The starting design is an antibody Fv that sits against a largely helical face of its target, a Flavobacteriaceae response regulator with a CheY-like receiver domain and a winged-helix DNA-binding domain. The sequence used here may cover only one domain.

Target: MNKILIVEDDHNLGIMIEEMLGFSGYNVMLSRKPLNTNEDIIKHDIKLVLLDKLIYGVDGTDVCAKIRKTAATSKTPVLMMSALSNARENCMKAGASDFISKPFDMADLIAKIEQLLPK

Starting design: VH: QVQLVQSGAEVKKPGASVKVSCKASGYTDTYYAINWMRQAPGQGLEWMGWINVQLGMIKYADKFQGRVTFTLDTSISTAYMELSRLRSDDTAVYYCARADLPLSFALRYWGQGTLVTVSS VL: DVVMTQSPLSLPVTLGQPASISCRSSQSLVKSSGITNLHWYLQKPGQSPQLLIYKVSNRLSGVPDRFSGSGSGTDFTLKISRVEAEDVGVYYCMQVLLGRYTFGQGTKLEIK

Predicted complex (target, then binder):
């Protein structure tokens, strides 16, 4: 079972995503501690990270760059999300695997996750 | 004010199929699934599976895999459950119920139930 | 598969007295977020089930405050502080984990 890490500071959005993906059969972990992300990936054998660009003032692109710099996590798929209209370019430059704009349809989110999950 | 109205009682012979309908009414602004349960006379509730209305995703309980089919007709806001190769121990009241994302998919709204009797 | 076990299965109660129903799961129901998808239903005689409490302790709007839910992990409890005649019926706990639903066996509450 593929384990997905959600790094999100919006309590309602994070829970909504966790509940929807969990209901769909994904094993999901919700984190509100963006600076623990590399440790969490390794400890819990995370197969995909869903990462908000802005998390309690932490820039998610910095979190993504750290994932790419660490050998144990450098290949982990990272799907970044943001409401900011110009965020896609910065997320992809930081090493994101893909990007989704907020607000999003849950169907689009699930489709992007399926494209990125290991086969 | 969501309401679920199910089709009427059915009497079937062993080996036949039954198709129960569940028509939803009322406003919807969230993701939800229509669940199917059954309750044999004097017994507890048994979950049969669900269909997510917006995504069309389906999950069947293992016991019913291969015998049950869930479908939707979104043009009339109706979900269907078809159970094939009926046996006498399929005699039960069949319920649809709606599970909404904001309530963590608790079964908030229930249909009135449909008695299906399977007898030789 | 998650197994849900209710105790007692039959619960005769004197009107006005408290009642307590236990529900135990075969595995932890707590998600990493702390959310626990454990819900309680009442099926009154001749009626469809109705939701009383969702996510362990949240009363659905319109449910009297004499109903309360508690618990964590694998052990959950529904309490009725003062049983009334309209509380008669079968109570079910239910879990949802990975999109799979499991009901307990039911607890039949009766006025003695």
């Amino acid at each position: 079972m593929n384990k997905i890490l959600i790094v999100e500071d919006d309590h309602n959005l994070g829970i909504m995503i966790e509940e929807m993906l969990g209901f769909s059969g994904y094993n999901v972990m919700l984190s509100r501690k963006p600076l623990n992300t590399n440790e969490d990936i390794i400890k819990h054998d995370i197969k995909l990270v869903l990462l908000d660009k802005l998390i309690y003032g932490v820039d998610g692109t910095d979190v993504c760059a750290k994932i790419r710099k660490t050998a144990a996590t450098s290949k982990t798929p990272v799907l970044m999300m943001s409401a900011l209209s110009n965020a896609r370019e910065n997320c992809m430059k930081a090493g994101a695997s893909d990007f989704i704009s907020k607000p999003f349809d849950m169907a689009d989110l699930i489709a992007k996750i399926e494209q990125l999950l290991p086969k | 004010q969501v309401q679920l109205v199910q089709s009427g009682a059915e009497v079937k012979k062993p080996g036949a199929s039954v198709k129960v309908s569940c028509k939803a009414s009322g406003y919807t602004d969230t993701y939800y699934a229509i669940n199917w349960m059954r309750q044999a006379p004097g017994q507890g509730l048994e979950w049969m599976g669900w269909i997510n209305v917006q995504l069309g995703m389906i999950k069947y309980a293992d016991k019913f895999q291969g015998r049950v089919t869930f479908t939707l007709d979104t043009s009339i806001s109706t979900a269907y459950m078809e159970l094939s190769r009926l046996r006498s121990d399929d005699t039960a009241v069949y319920y649809c119920a709606r599970a909404d994302l904001p309530l963590s998919f608790a079964l908030r709204y229930w249909g009135q139930g449909t008695l299906v009797t399977v007898s030789s | 598969d998650v197994v849900m076990t209710q105790s007692p299965l039959s619960l005769p109660v004197t009107l006005g007295q408290p009642a307590s129903i236990s529900c135990r799961s075969s595995q932890s129901l707590v998600k990493s977020s702390g959310i626990t998808n454990l819900h309680w239903y009442l099926q009154k005689p001749g009626q469809s089930p109705q939701l009383l409490i969702y996510k362990v302790s949240n009363r659905l709007s319109g449910v009297p405050d004499r109903f309360s839910g508690s618990g964590s992990g694998t052990d959950f409890t529904l309490k009725i502080s003062r049983v009334e005649a309209e509380d008669v019926g079968v109570y079910y706990c239910m879990q949802v984990l990975l999109g799979r639903y499991t009901f307990g066996q039911g607890t039949k509450l009766e006025i003695k």

All structures and binding outcomes below are computed predictions, not experimental observations. HC and LC mark the binder's heavy and light chains, each numbered sequentially and not by an antibody scheme; residues with neither label belong to the target.

Phe23, on a target helix, is surrounded by HC Ala33, HC Trp50, HC Phe105, LC Val96 and LC Tyr101. Nearby, HC Leu101 lies across Met16, Glu19 and Met20, while HC Tyr31 and HC Leu55 reach from Met20 to Met106 and Ala107, respectively. The LC CDR1 loop supplies polar contacts: LC Lys31 forms a salt bridge with Glu19, and LC Ser32 and LC Ser33 hydrogen-bond to Glu18. This design is the first lead, and each candidate is built on and compared with the current lead.

Once LC asparagine 37 is changed to serine, the predicted interaction with the target is strengthened. This CDR1 asparagine hydrogen-bonds to Glu19, whereas the shorter serine hardly reaches it, and LC Lys31 also stops packing against Glu18. These losses do not explain the gain, though a smaller residue may leave the glutamate more room. The candidate becomes the current lead.

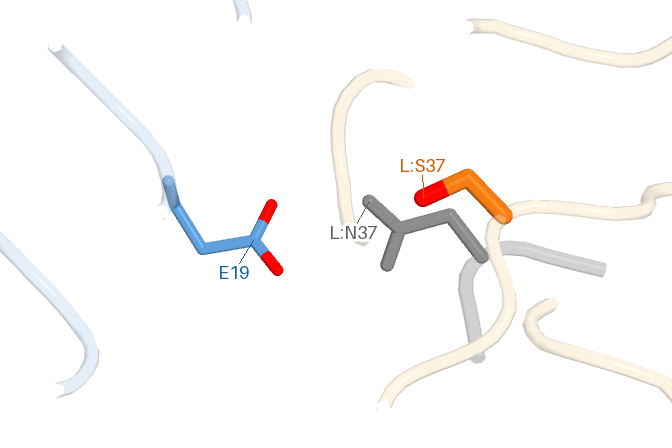
LC asparagine 37 to serine beside Glu19, with the old side chain in gray, the new one in orange and the target in blue. In every panel, a dashed line is a polar contact in that particular model; a bond that most other predictions lack is treated as absent in the text.

With LC serine 33 to proline in place, predicted binding falls sharply. The serine hydrogen-bonds to Glu18 through both its backbone and its side chain, and the proline candidate cannot be placed reliably on the target. Proline has neither an amide hydrogen nor a hydroxyl to offer a carboxylate, and it may also distort CDR1. The serine stays.

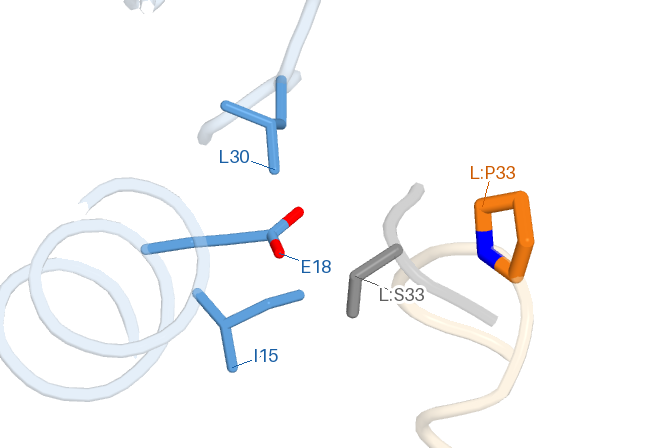
LC serine 33 to proline, with Ile15, Glu18 and Leu30 of the target.

Put simply, changing LC serine 37 to tyrosine is predicted to make the binder hold the target less tightly. The ring packs against Glu19, which serine only grazes, but the salt bridge from LC Lys31 to that glutamate disappears. Bulk here seems to disturb a charge pair worth more than the added packing, and the current lead keeps serine.

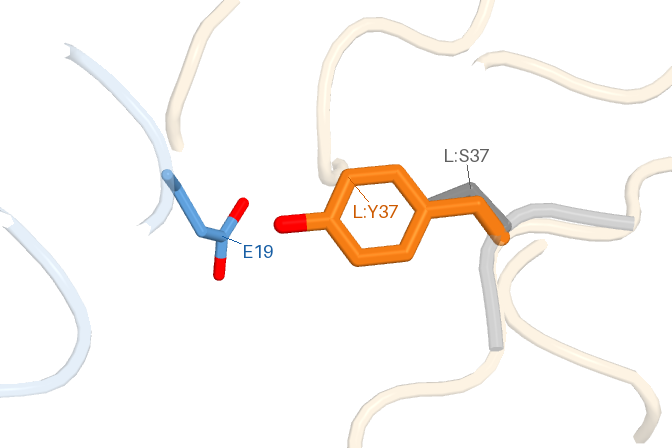
LC serine 37 to tyrosine, next to the target's Glu19.

For the LC leucine 98 to glutamine candidate, binding is expected to be on par with the current lead's. This CDR3 leucine rests on Met1 and on Gly25 in a target loop. Glutamine only brushes those residues, along with Gly22, Phe23, Tyr26 and Asn27, and HC Tyr31 loses its hydrogen bond to Asp105. The site apparently tolerates a polar side chain of similar reach, but the change is not carried forward.

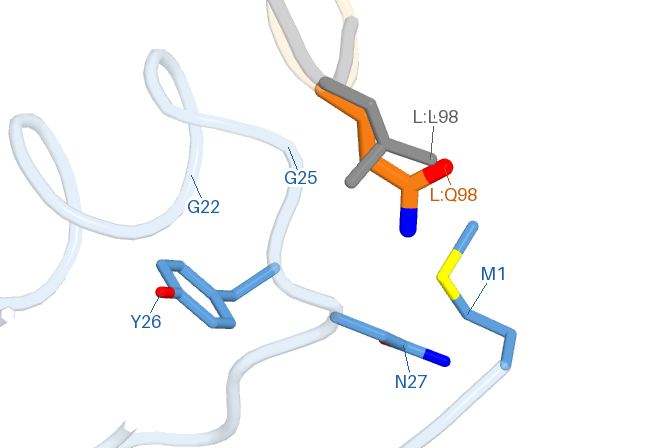
LC leucine 98 to glutamine, with target residues Met1, Gly22, Gly25, Tyr26 and Asn27.

Relative to the current lead, HC tyrosine 31 to phenylalanine gives an equivalent binder in the predictions. The tyrosine, in CDR1, packs against Met20 and Met106 and hydrogen-bonds to Asp105. Phenylalanine keeps only the Met20 contact, and HC Leu55 no longer packs on that methionine. The ring's fit against Met20 therefore seems to matter more than the hydroxyl. Tyrosine is retained.

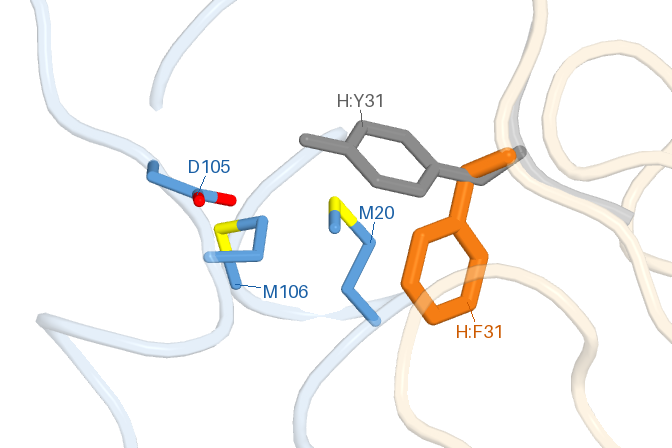
HC tyrosine 31 to phenylalanine, with Met20, Asp105 and Met106 of the target.

Once LC glycine 99 is changed to histidine, the modelled interaction is severely undermined. The glycine, in CDR3, lies just within reach of Gly22 and Phe23, and no dependable bound arrangement emerges with histidine. A likely reason is that the loop passes too close to the helix to fit a ring, or needs a backbone conformation that favors glycine. The change is dropped.

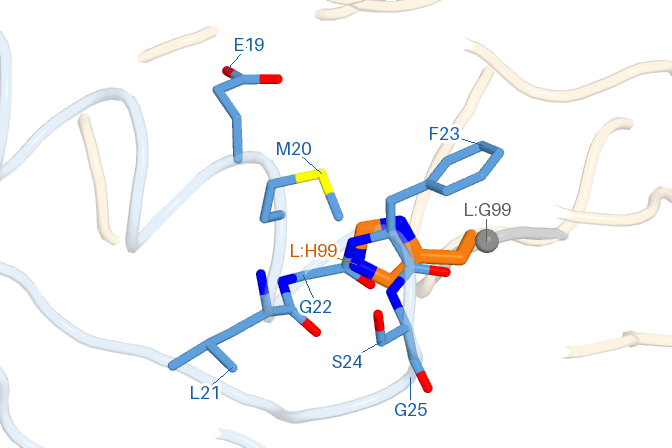
LC glycine 99 to histidine, overlaid on the earlier design's pose, with target residues Glu19 through Gly25.

With HC phenylalanine 105 to threonine in place, computed binding falls. Both residues pack against Phe23 from CDR3, but the surrounding contacts shift. HC Leu55 gains contact with Phe23, HC Lys59 hydrogen-bonds to the Phe23 backbone, and HC Leu103 meets Met20. Meanwhile HC Ala33 leaves Phe23, and HC Tyr31 loses its Met20 packing and its Asp105 hydrogen bond. The new contacts apparently do not make up for the fit around the aromatic ring, so phenylalanine stays.

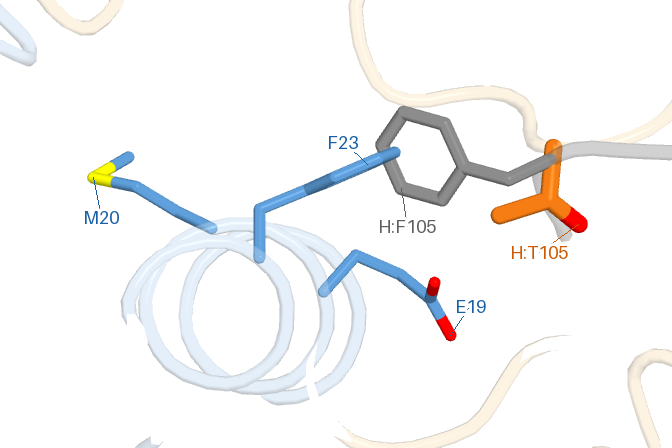
HC phenylalanine 105 to threonine, with the target's Glu19, Met20 and Phe23.

In short, LC serine 32 to lysine is predicted to make the binder grip the target far less tightly. This CDR1 serine hydrogen-bonds to Glu18 and to the Leu30 backbone while lying against Met29. The lysine candidate has no trustworthy pose from which to read contacts. Although lysine could in principle pair with Glu18, it is probably too long for a niche that suits a small hydroxyl. The current lead stands.

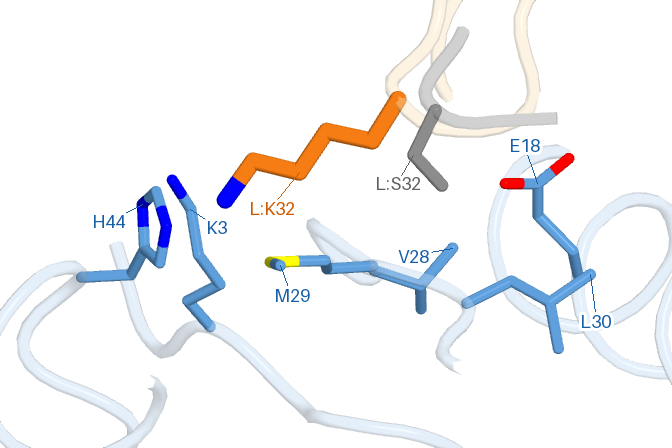
LC serine 32 to lysine, overlaid on the earlier design's pose, with target residues including Glu18, Val28, Met29 and Leu30.

For the HC phenylalanine 105 to valine candidate, we would expect much weaker binding than the current lead's. Phenylalanine packs against Phe23, whereas with valine the placement of the binder is uncertain. Together with the threonine result, this suggests that a short, branched side chain cannot replace the ring, even if it is hydrophobic. The contacts do not show why valine fares worse than threonine. Phenylalanine is again kept.

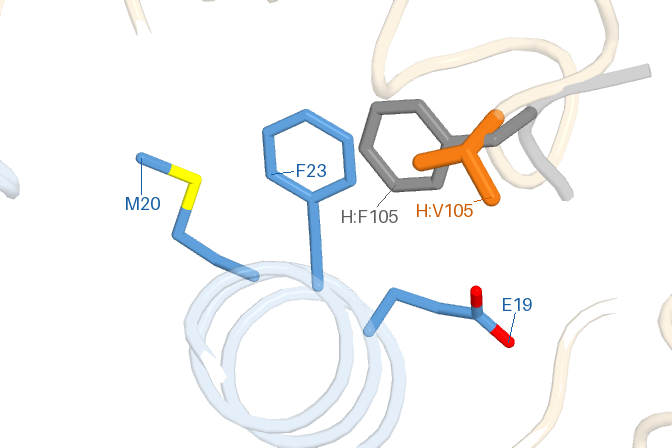
HC phenylalanine 105 to valine, with Glu19, Met20 and Phe23 of the target.

Compared with the current lead, LC glycine 99 to isoleucine yields a far poorer predicted binder. Glycine's light contact with Gly22 and Phe23 gives way to a complex that cannot be modelled with confidence. An aliphatic side chain is thus rejected much as histidine is, which points to space or backbone geometry as the constraint more than polarity. Glycine remains.

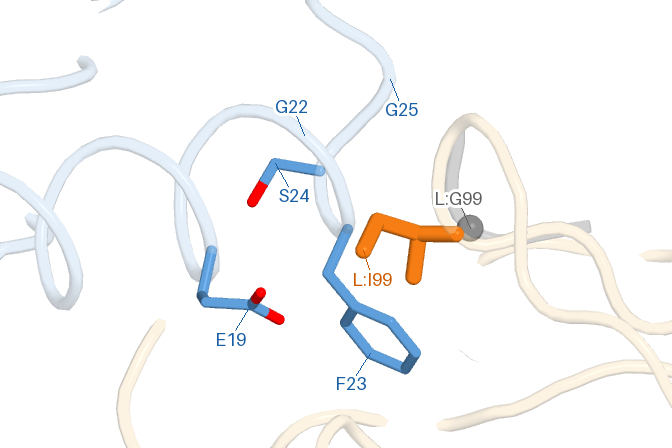
LC glycine 99 to isoleucine, overlaid on the earlier design's pose, with target residues Glu19, Gly22, Phe23, Ser24 and Gly25.

Once HC methionine 57 is changed to aspartate, the computed interaction is strengthened. The CDR2 methionine packs against Ser24, which aspartate scarcely contacts. The hydrogen bond from HC Tyr31 to Asp105 is also lost, as is the current lead's contact between LC Ile35 and Glu19. Nothing in these contacts accounts for the improvement, although a short, charged residue may suit a partly exposed position. This candidate becomes the current lead, carrying LC Ser37 with it.

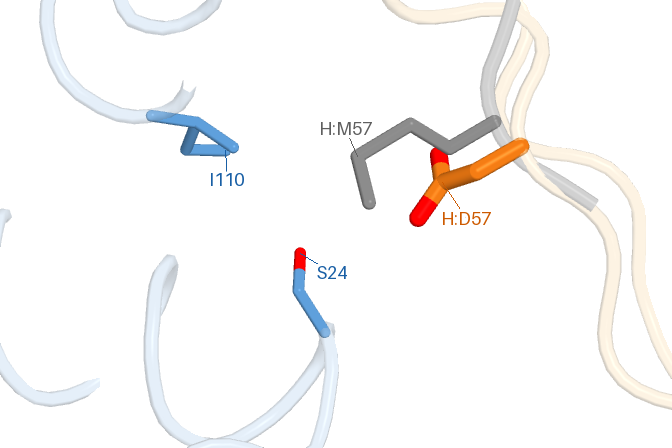
HC methionine 57 to aspartate, with the target's Ser24 and Ile110.

With HC tyrosine 31 to tryptophan in place, predicted binding drops. In the current lead, the tyrosine lies against Met20 and Met106 and hydrogen-bonds to the Met106 backbone, while tryptophan retains only Met20. Phenylalanine also gives up Met106 without a penalty, so that loss alone is an unlikely cause. The larger indole may simply fit less well, and tyrosine stays.

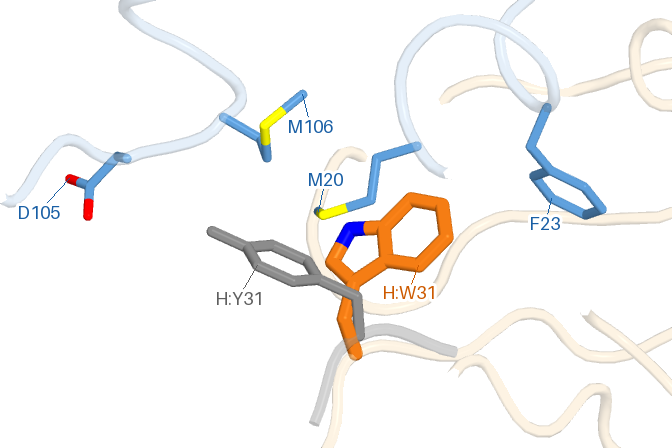
HC tyrosine 31 to tryptophan, with target residues Met20, Phe23, Asp105 and Met106.

Put plainly, HC serine 104 to lysine is expected to make the binder stick much less tightly. In the current lead, this CDR3 serine hydrogen-bonds to Glu19. Lysine packs against the glutamate without forming a salt bridge, and LC Ser32 loses a backbone hydrogen bond to Glu18. The long side chain probably crowds the polar contacts around these glutamates despite its complementary charge. The change is set aside.

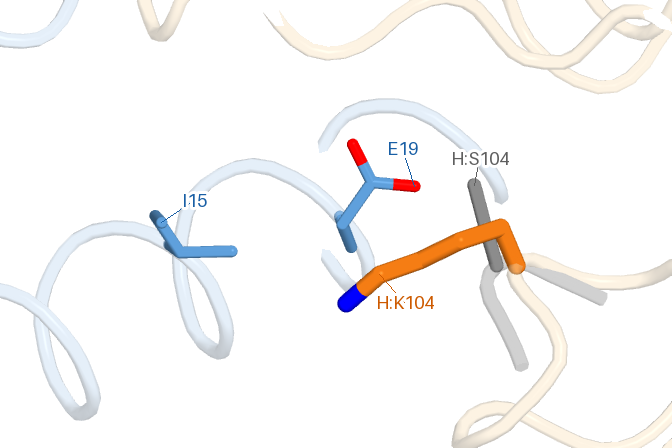
HC serine 104 to lysine, with Ile15 and Glu19 of the target.

For the HC asparagine 52 to leucine candidate, binding is expected to be stronger than the current lead's. The CDR2 asparagine makes only glancing contact with Met20, whereas leucine packs against Phe23. Replacing a little-used amide with a hydrocarbon of similar size plausibly extends the nonpolar enclosure of that ring. The change is carried forward into a new current lead.

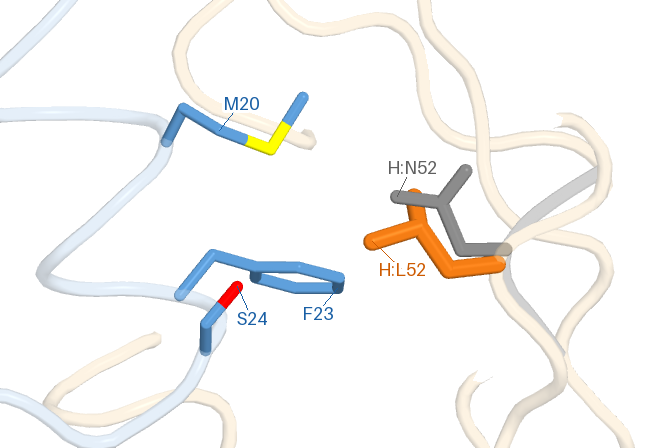
HC asparagine 52 to leucine, with the target's Met20, Phe23 and Ser24.

Relative to the current lead, LC leucine 98 to valine makes a poorer binder in the predictions. Leucine rests on Gly25, but valine loses that contact and only skims Gly22 and Phe23. Since glutamine is tolerated without firm packing there, valine's shorter reach or its branching next to the backbone is the likelier cause. Leucine is kept.

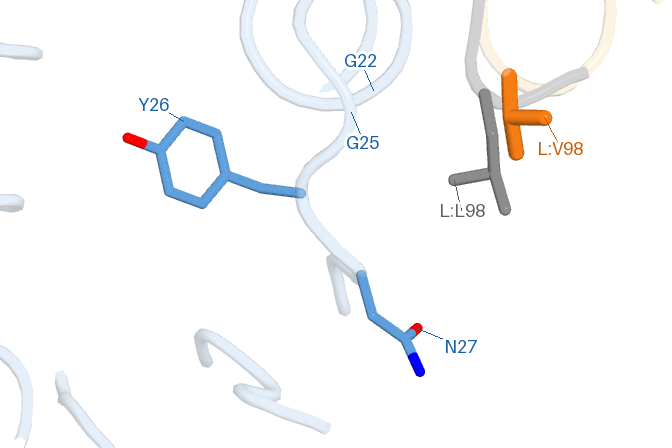
LC leucine 98 to valine, with target residues Gly22, Gly25, Tyr26 and Asn27.

The best design of the series combines LC asparagine 37 to serine, HC methionine 57 to aspartate and HC asparagine 52 to leucine. It is predicted to bind far better than the starting design, and its interface is modelled with moderate confidence.

Final design: VH: QVQLVQSGAEVKKPGASVKVSCKASGYTDTYYAINWMRQAPGQGLEWMGWILVQLGDIKYADKFQGRVTFTLDTSISTAYMELSRLRSDDTAVYYCARADLPLSFALRYWGQGTLVTVSS VL: DVVMTQSPLSLPVTLGQPASISCRSSQSLVKSSGITSLHWYLQKPGQSPQLLIYKVSNRLSGVPDRFSGSGSGTDFTLKISRVEAEDVGVYYCMQVLLGRYTFGQGTKLEIK

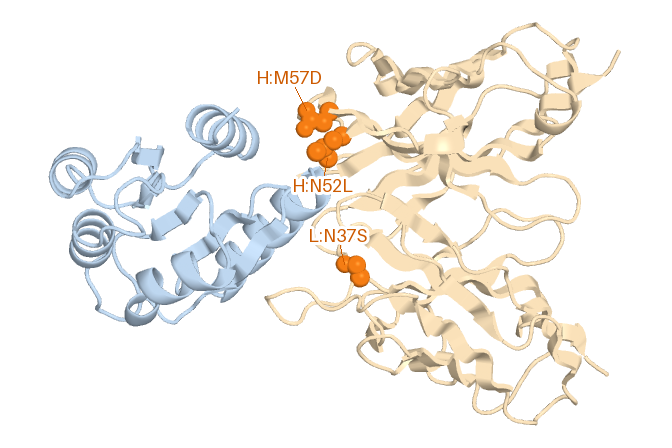
The whole final complex, with the target in pale blue, the binder in pale orange and the side chains that differ from the start as orange spheres.

Against this target, the predictions favor a binder that covers Phe23 and Met20 with nonpolar side chains. Around Phe23, they prefer an aromatic ring at HC 105 and leucine over asparagine at HC 52, alongside HC Ala33, HC Trp50, LC Val96 and LC Tyr101, which are not varied here. Met20 is met by HC Leu101 and a single ring at HC 31, where tyrosine and phenylalanine serve about equally.

At Glu18 and Glu19, the predictions favor small hydrogen-bonding residues, namely serine at LC 32, LC 33 and HC 104, together with the LC Lys31 salt bridge and a compact serine at LC 37. Near the end of the helix, they favor glycine at LC 99, the reach of leucine or glutamine at LC 98, and aspartate over methionine at HC 57.

They disfavor lysine at LC 32 or HC 104 despite the nearby acids, proline at LC 33, short branched residues at HC 105 or LC 98, and added bulk at LC 37, LC 99 or HC 31.